# Histone (Chloroflexota bacterium) minibinder: side-chain swaps and their predicted effects

Target, a histone from a Chloroflexota bacterium: MSESTNELRKAARAAAKDVRKLADRHLPELRKSTKAIIDKDLPRVRATVRKELPKAIEAVREELPKAVEAFKKELRRRKGR
Starting design, a two-helix minibinder: MSRSEKLRMVEEFERRLERIAEAIFRRLGRRIEREHGPEGGLVQALFVEESAEEVRRLKEEALEAALEELEE

Here is the predicted structure of the unmutated complex.
């Protein structure tokens, strides 16, 4: 496996954490192809994402308190309460 | 409860918060790709940054609640 392949794997991992920064830094060669796709389909995809993204955020808001309660239960178990 | 046990519990809790958020957004991404093709997932990634900040705040709030319980 080449040095170039390892570099791409690093960039993919970093992209999961900061997509905008990495798109600007590591994907210039892909930008032309991505721009053509965006220009053609962006309005429809953007509308769908803007409609569905709030639902995903609300799902996170519903699930995180359950994780907090599970943590409190495990903590009480370890403290002997 | 030892300091290392507390740190391990916090690390596991942080991973759980990340897994919850990741699973929810992965499901959204698969739906977008189903409806709009693989290019839709790329466009979704460009827009997720704004929501990533709000999701990060929600995870931070949950972490603070857990840390508060640890201090008691």
């Amino acid at each position: 496996m080449s040095e170039s392949t390892n570099e791409l794997r690093k960039a993919a991992r970093a992209a999961a954490k900061d997509v905008r920064k990495l798109a600007d830094r590591h994907l210039p060669e892909l930008r032309k192809s991505t721009k053509a796709i965006i220009d053609k389909d962006l309005p429809r995809v953007r509308a769908t994402v803007r409609k569905e993204l709030p639902k995903a955020i609300e799902a996170v808001r519903e699930e995180l308190p359950k994780a907090v309660e599970a943590f409190k239960k495990e903590l009480r178990r370890r403290k002997g309460r | 409860m030892s300091r290392s046990e507390k740190l391990r519990m916090v690390e596991e809790f942080e991973r759980r918060l990340e897994r919850i958020a990741e699973a929810i957004f992965r499901r959204l991404g698969r739906r977008i790709e189903r409806e709009h093709g693989p290019e839709g997932g790329l466009v979704q990634a460009l827009f997720v940054e704004e929501s990533a900040e709000e999701v990060r705040r929600l995870k931070e709030e949950a972490l603070e609640a857990a840390l508060e319980e640890l201090e008691e």

The structures and binding effects on this page all come from a prediction model; they are presumably reasonable guesses, but nothing here was measured.

## M1I + I20Q + A65L

This variant underperformed the starting design in silico by a wide margin and was dropped. In the start, Met1, in the loop before helix 1, packed on target Leu75. Ile20 in helix 1 lay against target Glu63 and Leu64, and Ala65 in helix 2 came only near target Val68. With the swaps, the model no longer settled on a reliable placement, so no new contacts can be read. Polar Gln20 probably suited Leu64 poorly, though the trial doesn't separate it from the other two swaps.

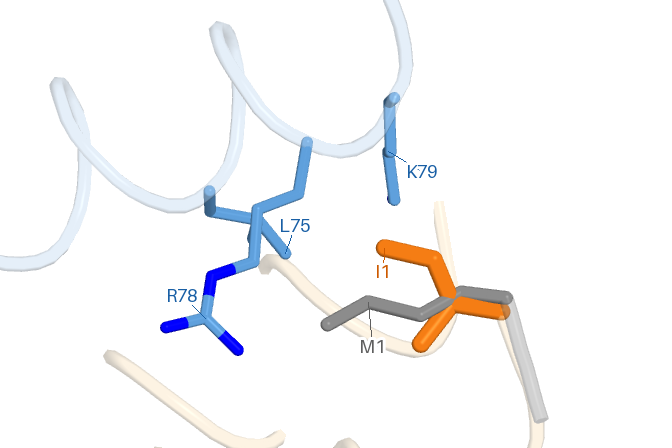
Close-up of M1I near target Leu75, Arg78 and Lys79, with the old side chain in gray, the new one in orange and the target's residues in blue. The close-ups each come from a single predicted structure, whose polar contacts are dashed; some don't hold up in repeat predictions, and the text doesn't count them.

## F25I + L42A + Q44S

The prediction put this variant level with the starting design, which stayed the best design so far. Phe25 in helix 1 had packed on target Leu53 and Ala56; Ile25 held no steady contact. At the start of helix 2, Ala42 kept Leu42's contact with target Thr34 and added Ile37. Ser44 lost the slight touch Gln44 had made on target Val49. The binder also shifted, bringing binder Arg3 into a salt bridge with target Glu7 while binder Ile32 left target Thr48. These gains and losses may have offset each other.

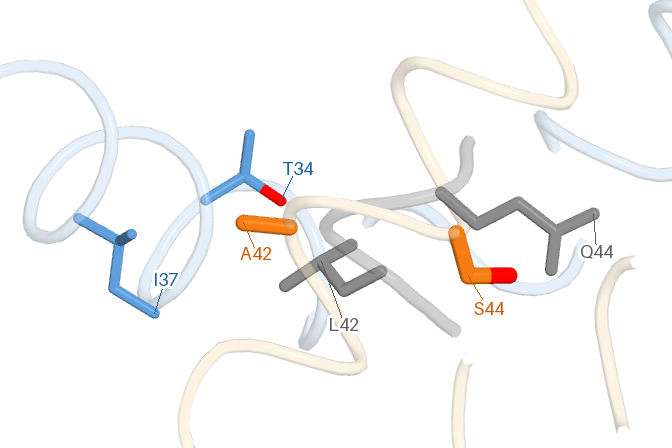
Close-up of L42A and Q44S near target Thr34 and Ile37.

## H36F + Q44F + S51H

This variant came out ahead in the prediction and became the best design so far. At the end of helix 1, His36 had packed on target Val45 and Thr48 and hydrogen-bonded to Thr48; Phe36 gave up that bond but packed on Arg44 as well as Val45 and Thr48. In helix 2, Phe44 packed on target Val49 and Leu53, where Gln44 had made only slight contact. His51 kept Ser51's contacts with target Leu53 and Ile57. The larger nonpolar surface at 36 and 44 probably helped, but the three swaps were tested only together.

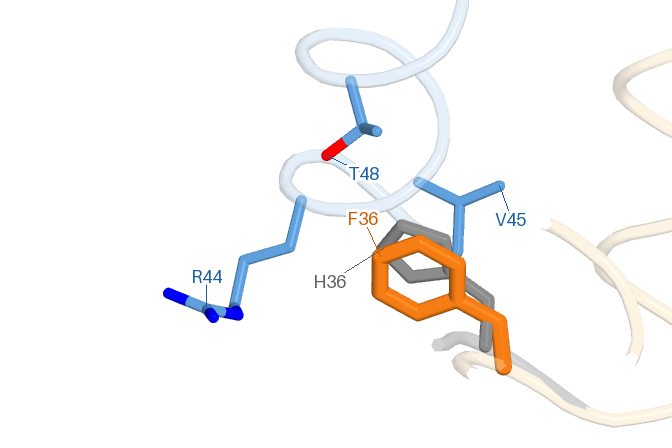
Close-up of H36F near target Arg44, Val45 and Thr48.

## M9I + I24M + E69Y

This variant was predicted to weaken binding severely, and it was not kept. Met9 in helix 1 had lain across target Phe71, Glu74, Leu75 and Arg78. Ile24, farther along that helix, had packed on target Ala56, Ala59, Val60 and Glu63, and Glu69 in helix 2 on target Lys72 and Leu75. The model lost confidence in the placement, leaving no trustworthy contacts for the new side chains. One possible reason is that Tyr69 removed a negative charge beside Lys72, but the swaps can't be told apart here.

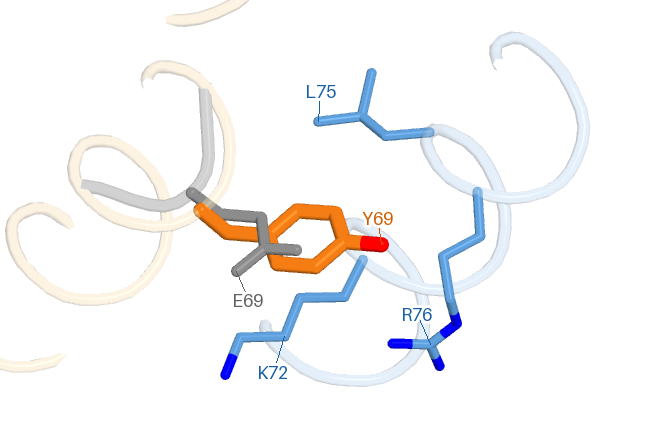
Close-up of E69Y near target Lys72, Leu75 and Arg76.

## E12Y + R31E + F47I

This variant came out behind in the prediction, so the best design so far was unchanged. In helix 1, Glu12 had just reached target Arg78, and Tyr12 made no steady contact. Arg31, near the end of that helix, had formed a salt bridge with target Glu52, which Glu31 lost. In helix 2, Ile47 kept Phe47's packing on target Arg46 and Val49 but not on Arg50. The likeliest cost was at 31, where the swap set a negative charge near the target's own Glu52.

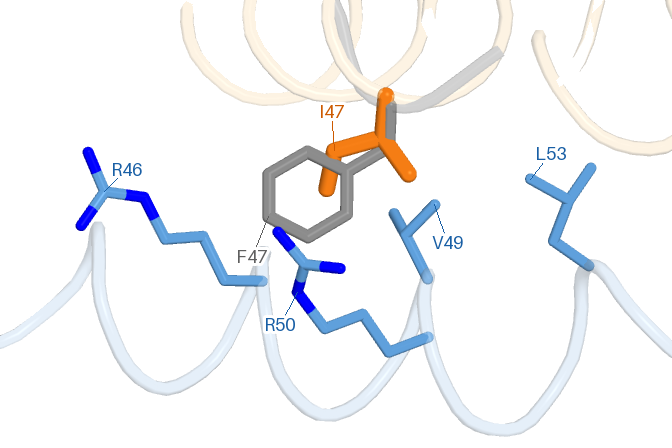
Close-up of F47I near target Arg46, Val49, Arg50 and Leu53.

## R26E + L46E + E69A

Binding was predicted to be essentially unchanged, and the variant was not carried forward. Arg26 in helix 1 had made only a passing touch on target Lys17, and Glu26 made no steady contact. In helix 2, Glu46 lost Leu46's packing on target Thr34, while Ala69 kept Glu69's contact with target Lys72 but not the one with Leu75. The binder also settled into a somewhat different pose. The contacts mostly show losses, so they don't explain why the prediction held level.

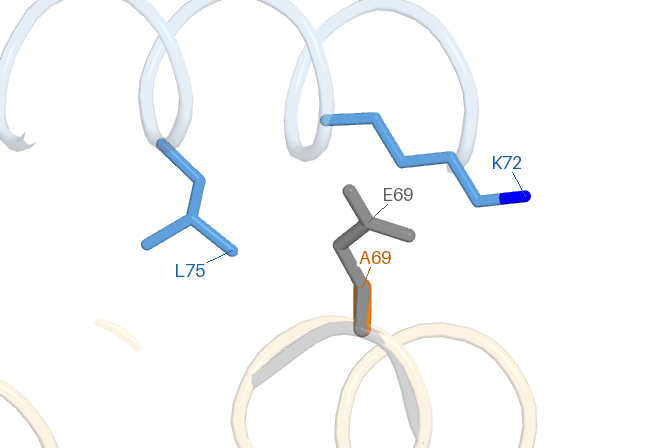
Close-up of E69A near target Lys72 and Leu75.

## R30Y + L46E + E49Y

This variant underperformed the best design so far in silico and was set aside. Position 30 in helix 1 had no steady target contact with either Arg or Tyr. In helix 2, Glu46 gave up target Thr34 for a salt bridge with target Arg31. Glu49 had sat near the like charge of target Asp24, and Tyr49 instead packed on target Arg20 and Ala23. Both helix 2 swaps gained plausible partners, so the contacts don't account for the decline.

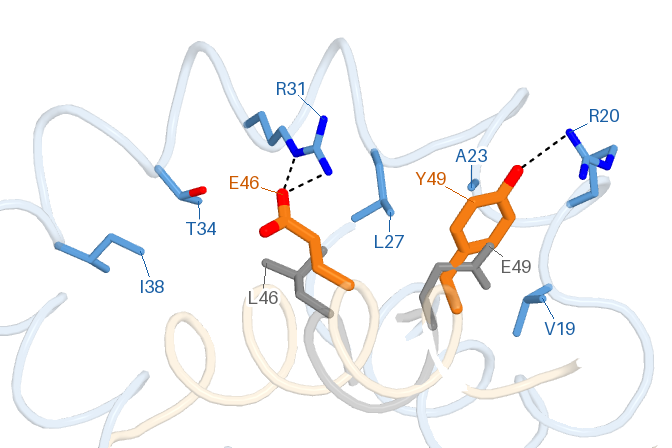
Close-up of L46E and E49Y near target Val19, Arg20, Ala23, Leu27, Arg31, Thr34 and Ile38.

## G29M + F36D + F47E

The model saw no real difference between this variant and the best design so far, which remained in place. Position 29 in helix 1 stayed free of steady target contact. At the end of that helix, Asp36 kept only target Val45 from Phe36's set, losing Arg44 and Thr48. In helix 2, Glu47 gave up Phe47's packing on target Arg46 but still lay on Val49 and Arg50, adding a salt bridge with Arg50. That charge pairing may have made up for the lost contacts at 36.

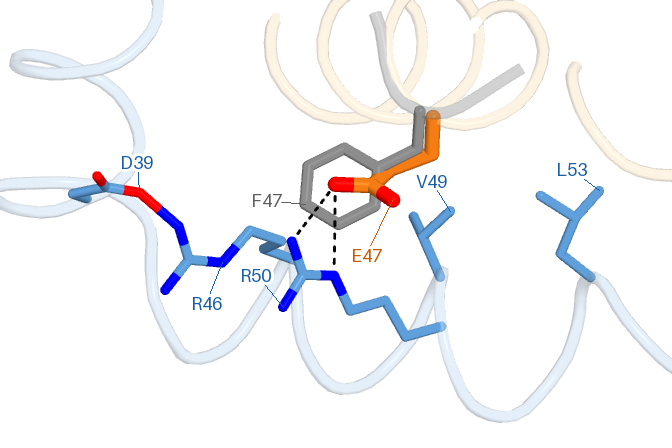
Close-up of F47E near target Asp39, Arg46, Val49, Arg50 and Leu53.

## L42F + V55I + L70Q

This variant fell far behind in the prediction and was rejected. All three positions lie in helix 2. Position 42 had no steady target contact before or after the swap, and Ile55 lost Val55's slight touch on target Ile57. Near the end of the helix, Leu70 had packed on target Phe71 and Leu75; Gln70 kept only Leu75. Putting a polar side chain against these two nonpolar residues probably hurt, though the other swaps may have contributed.

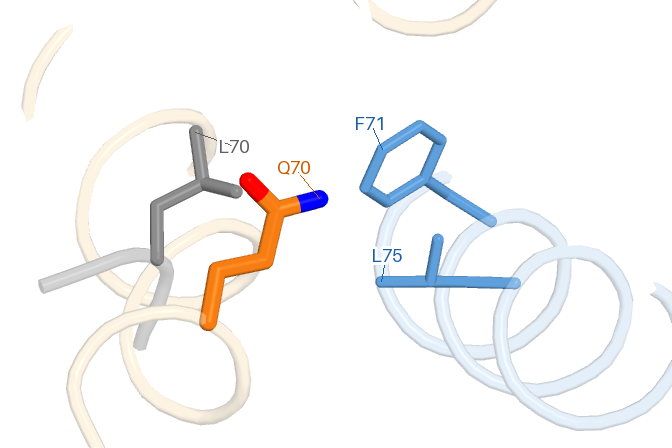
Close-up of L70Q near target Phe71 and Leu75.

## R31Q + I32R + A66D

This variant was predicted to bind far more weakly than the best design so far, which was retained. In helix 1, Arg31 had held its salt bridge with target Glu52, and neighboring Ile32 had packed on target Thr48 and Val49. In helix 2, Ala66 had rested on target Phe71. The model gave no dependable placement for the variant. Uncharged Gln31 can't form a salt bridge with Glu52, and that may be part of the loss.

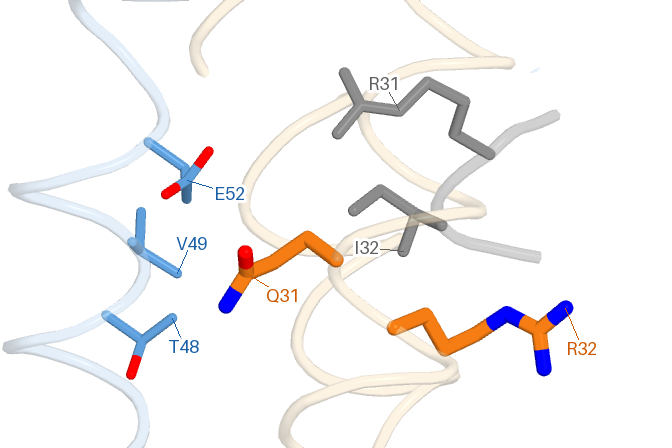
Close-up of R31Q and I32R near target Thr48, Val49 and Glu52.

## R16F + R31Y + V55S

In silico, this variant did much worse than the best design so far and went no further. Arg16 in helix 1 had brushed target Ala67 and Ala70, while Arg31 had paired with target Glu52. Val55 in helix 2 had only grazed target Ile57. The predicted pose was again too uncertain to read. Tyr31, like the earlier replacements at that position, lacks the positive charge that had faced Glu52, which is a plausible but unisolated cause.

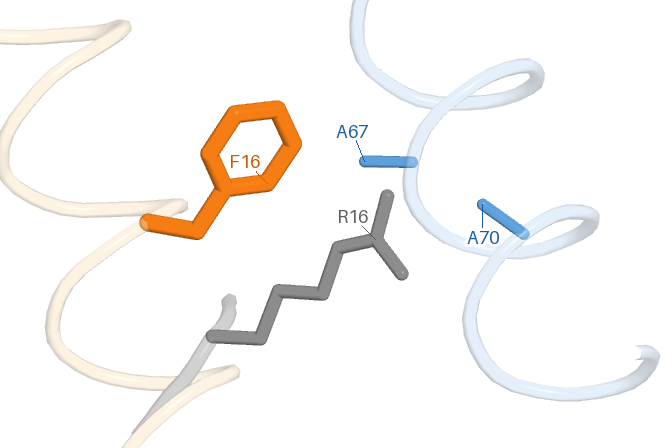
Close-up of R16F near target Ala67 and Ala70.

## E33A + F36S + K59A

This variant was predicted to weaken binding greatly, so its swaps were not adopted. Glu33 in helix 1 had barely met target Ala16. Phe36 had packed on target Arg44, Val45 and Thr48, and Lys59 in helix 2 had lain on target Leu64. No reliable arrangement emerged after the swaps. Small, polar Ser36 offers much less surface than Phe36, which may have mattered, but the two alanine swaps came with it.

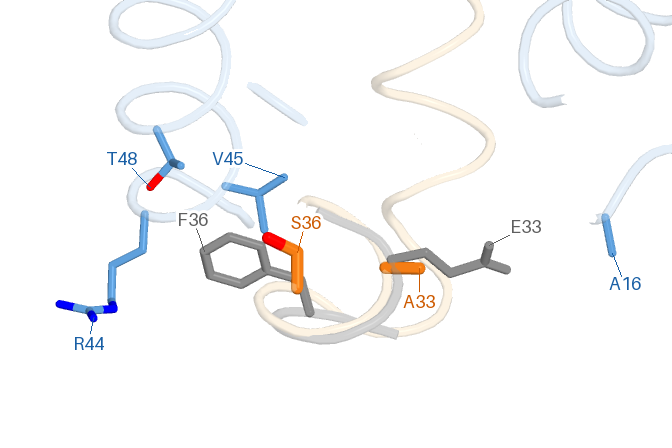
Close-up of E33A and F36S near target Ala16, Arg44, Val45 and Thr48, with the variant laid onto the earlier design's pose.

## F25M + F36Y + A62K

This variant came out far behind in the prediction and was discarded. Phe25 in helix 1 had packed on target Leu53, Ala56, Ile57 and Val60, and Phe36 on target Arg44, Val45 and Thr48. Ala62 in helix 2 had sat lightly by target Leu64 and Val68. The model could not place the variant with confidence. Lys62 put a long, charged side chain near two nonpolar target residues, a likely but unproven source of trouble.

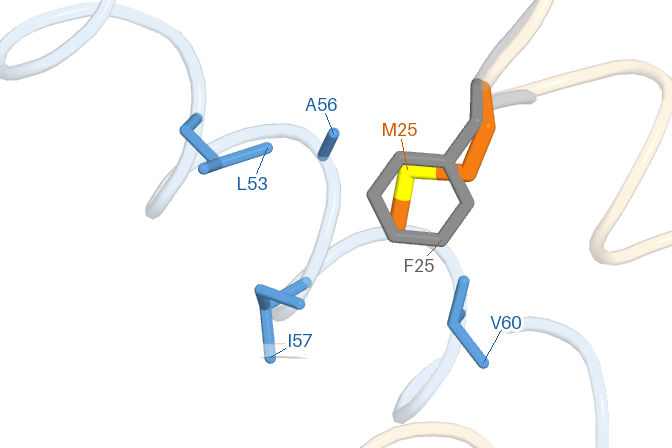
Close-up of F25M near target Leu53, Ala56, Ile57 and Val60, with the variant laid onto the earlier design's pose.

## L17V + E35R + F47E

This variant outperformed the best design so far in silico and took its place. In helix 1, Val17 packed on target Leu64, which Leu17 had only grazed along with Ala67. Arg35 lightly touched target Thr48, where Glu35 had no steady contact. In helix 2, Glu47 traded Phe47's packing on target Arg46 for a salt bridge with Arg50, while still lying on Val49 and Arg50. The opposite charges at 47 and Arg50 probably suited each other, but F47E had brought no net gain in its earlier combination, so the credit stays shared.

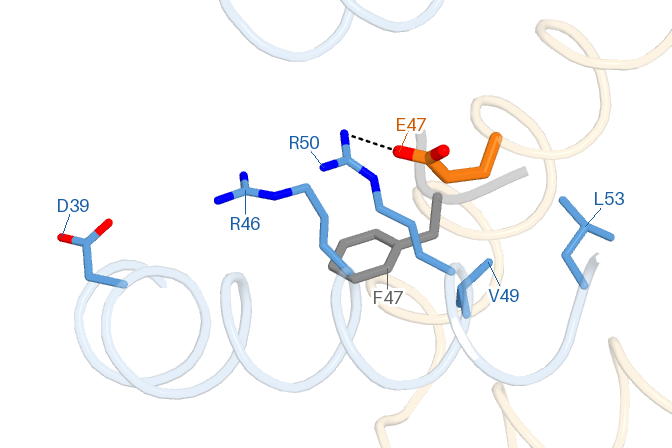
Close-up of F47E near target Asp39, Arg46, Val49, Arg50 and Leu53.

## F25L + E39L + E69A

This variant was predicted to strengthen binding and became the new best design so far. Leu25 in helix 1 touched target Leu53 and Ala56 only lightly, giving up Phe25's packing on Ile57 and Val60. At the start of helix 2, Leu39 packed on target Asp41 and Leu42, where Glu39 had just reached Thr34. Ala69, near the far end of that helix, kept target Lys72 and let go of Leu75. Removing a negative charge close to Asp41 may have helped, though no variant tested E39L alone.

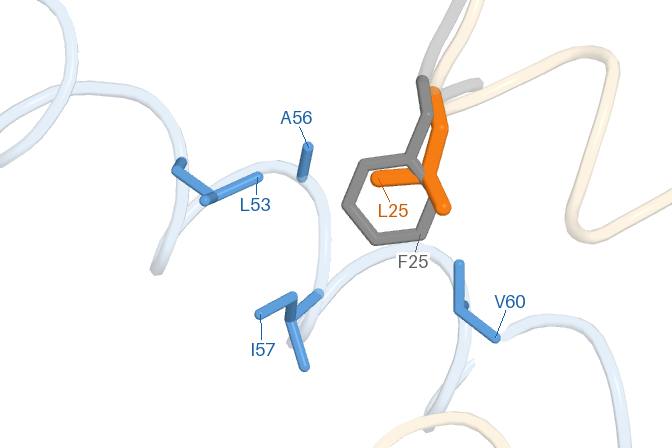
Close-up of F25L near target Leu53, Ala56, Ile57 and Val60.

## E47P + E54D + A62H

This variant was predicted to bind far worse than the best design so far, and it was not carried forward. All three swaps fell in helix 2. Pro47 lost Glu47's packing on target Val49 and Arg50 and its salt bridge with Arg50. Asp54 kept Glu54's contact with target Ile57, and His62 kept Ala62's contact with target Leu64 while adding Val68. Proline fits poorly inside a helix and can't carry the lost charge, so E47P is the likeliest culprit, though not an isolated one.

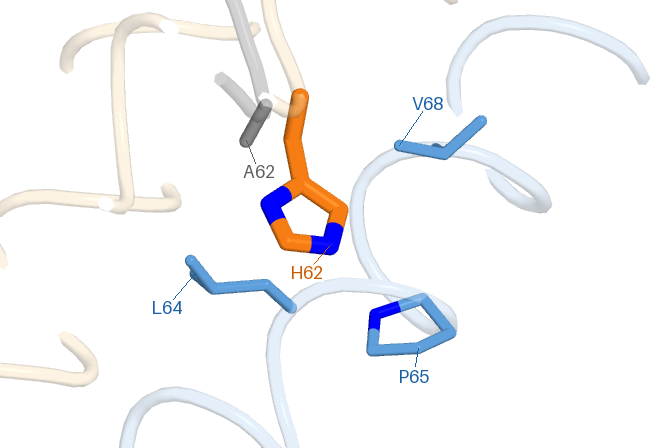
Close-up of A62H near target Leu64, Pro65 and Val68.

## Final design

The best design overall was the F25L + E39L + E69A variant, which also carried the swaps adopted before it. It was predicted to bind far better than the starting design, with a confidently modelled interface.

Final design: MSRSEKLRMVEEFERRVERIAEAILRRLGRRIERRFGPLGGLVFALEVEEHAEEVRRLKEEALEAALEALEE

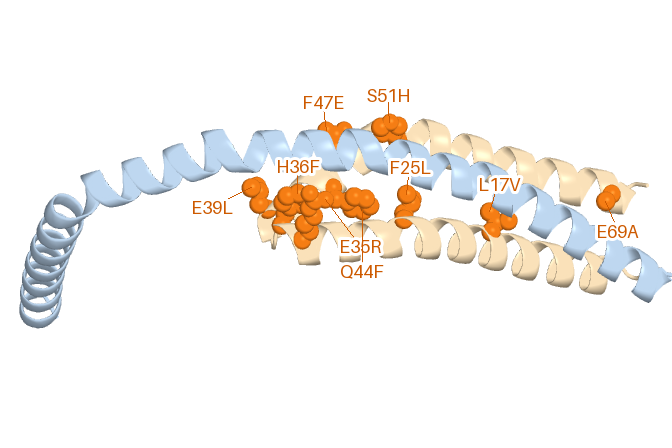
The whole final complex, with the target in pale blue, the binder in pale orange and the side chains that differ from the start as orange spheres.

## What this target wants from a binder

The predictions favor a nonpolar face on both binder helices, with charges placed opposite the target's own. In helix 1, Met9, Phe13, Val17, Ile20, Ile24 and Leu28 line up along the target from Phe71 back to Leu53. In helix 2, Leu70 covers target Phe71 and Leu75. Polar swaps at 20 and 70 appeared only in variants with large predicted losses, so nonpolar side chains look safest there.

Arg31 is the most consistent charged position. Glu, Gln and Tyr each replaced it in variants that fell behind, which fits a need for positive charge opposite target Glu52, although other swaps were always present. At 47, Glu pairs with target Arg50 and belongs to the final design. Ile and Pro there came with losses, and Glu itself was neutral in one combination.

Size and shape matter too, with less certainty. Phe36 arrived with a gain, while Ser and Tyr came with large losses; Asp, however, came with no net change. At 25, Leu was part of a gain, Ile was neutral and Met accompanied a large loss, so contact there isn't a simple guide. Ala69 was neutral or better, whereas Tyr69 appeared in a much weaker variant. Small residues are the cautious choice at 62, 65 and 66, where every larger replacement came with a large predicted loss. Proline within helix 2 is best avoided.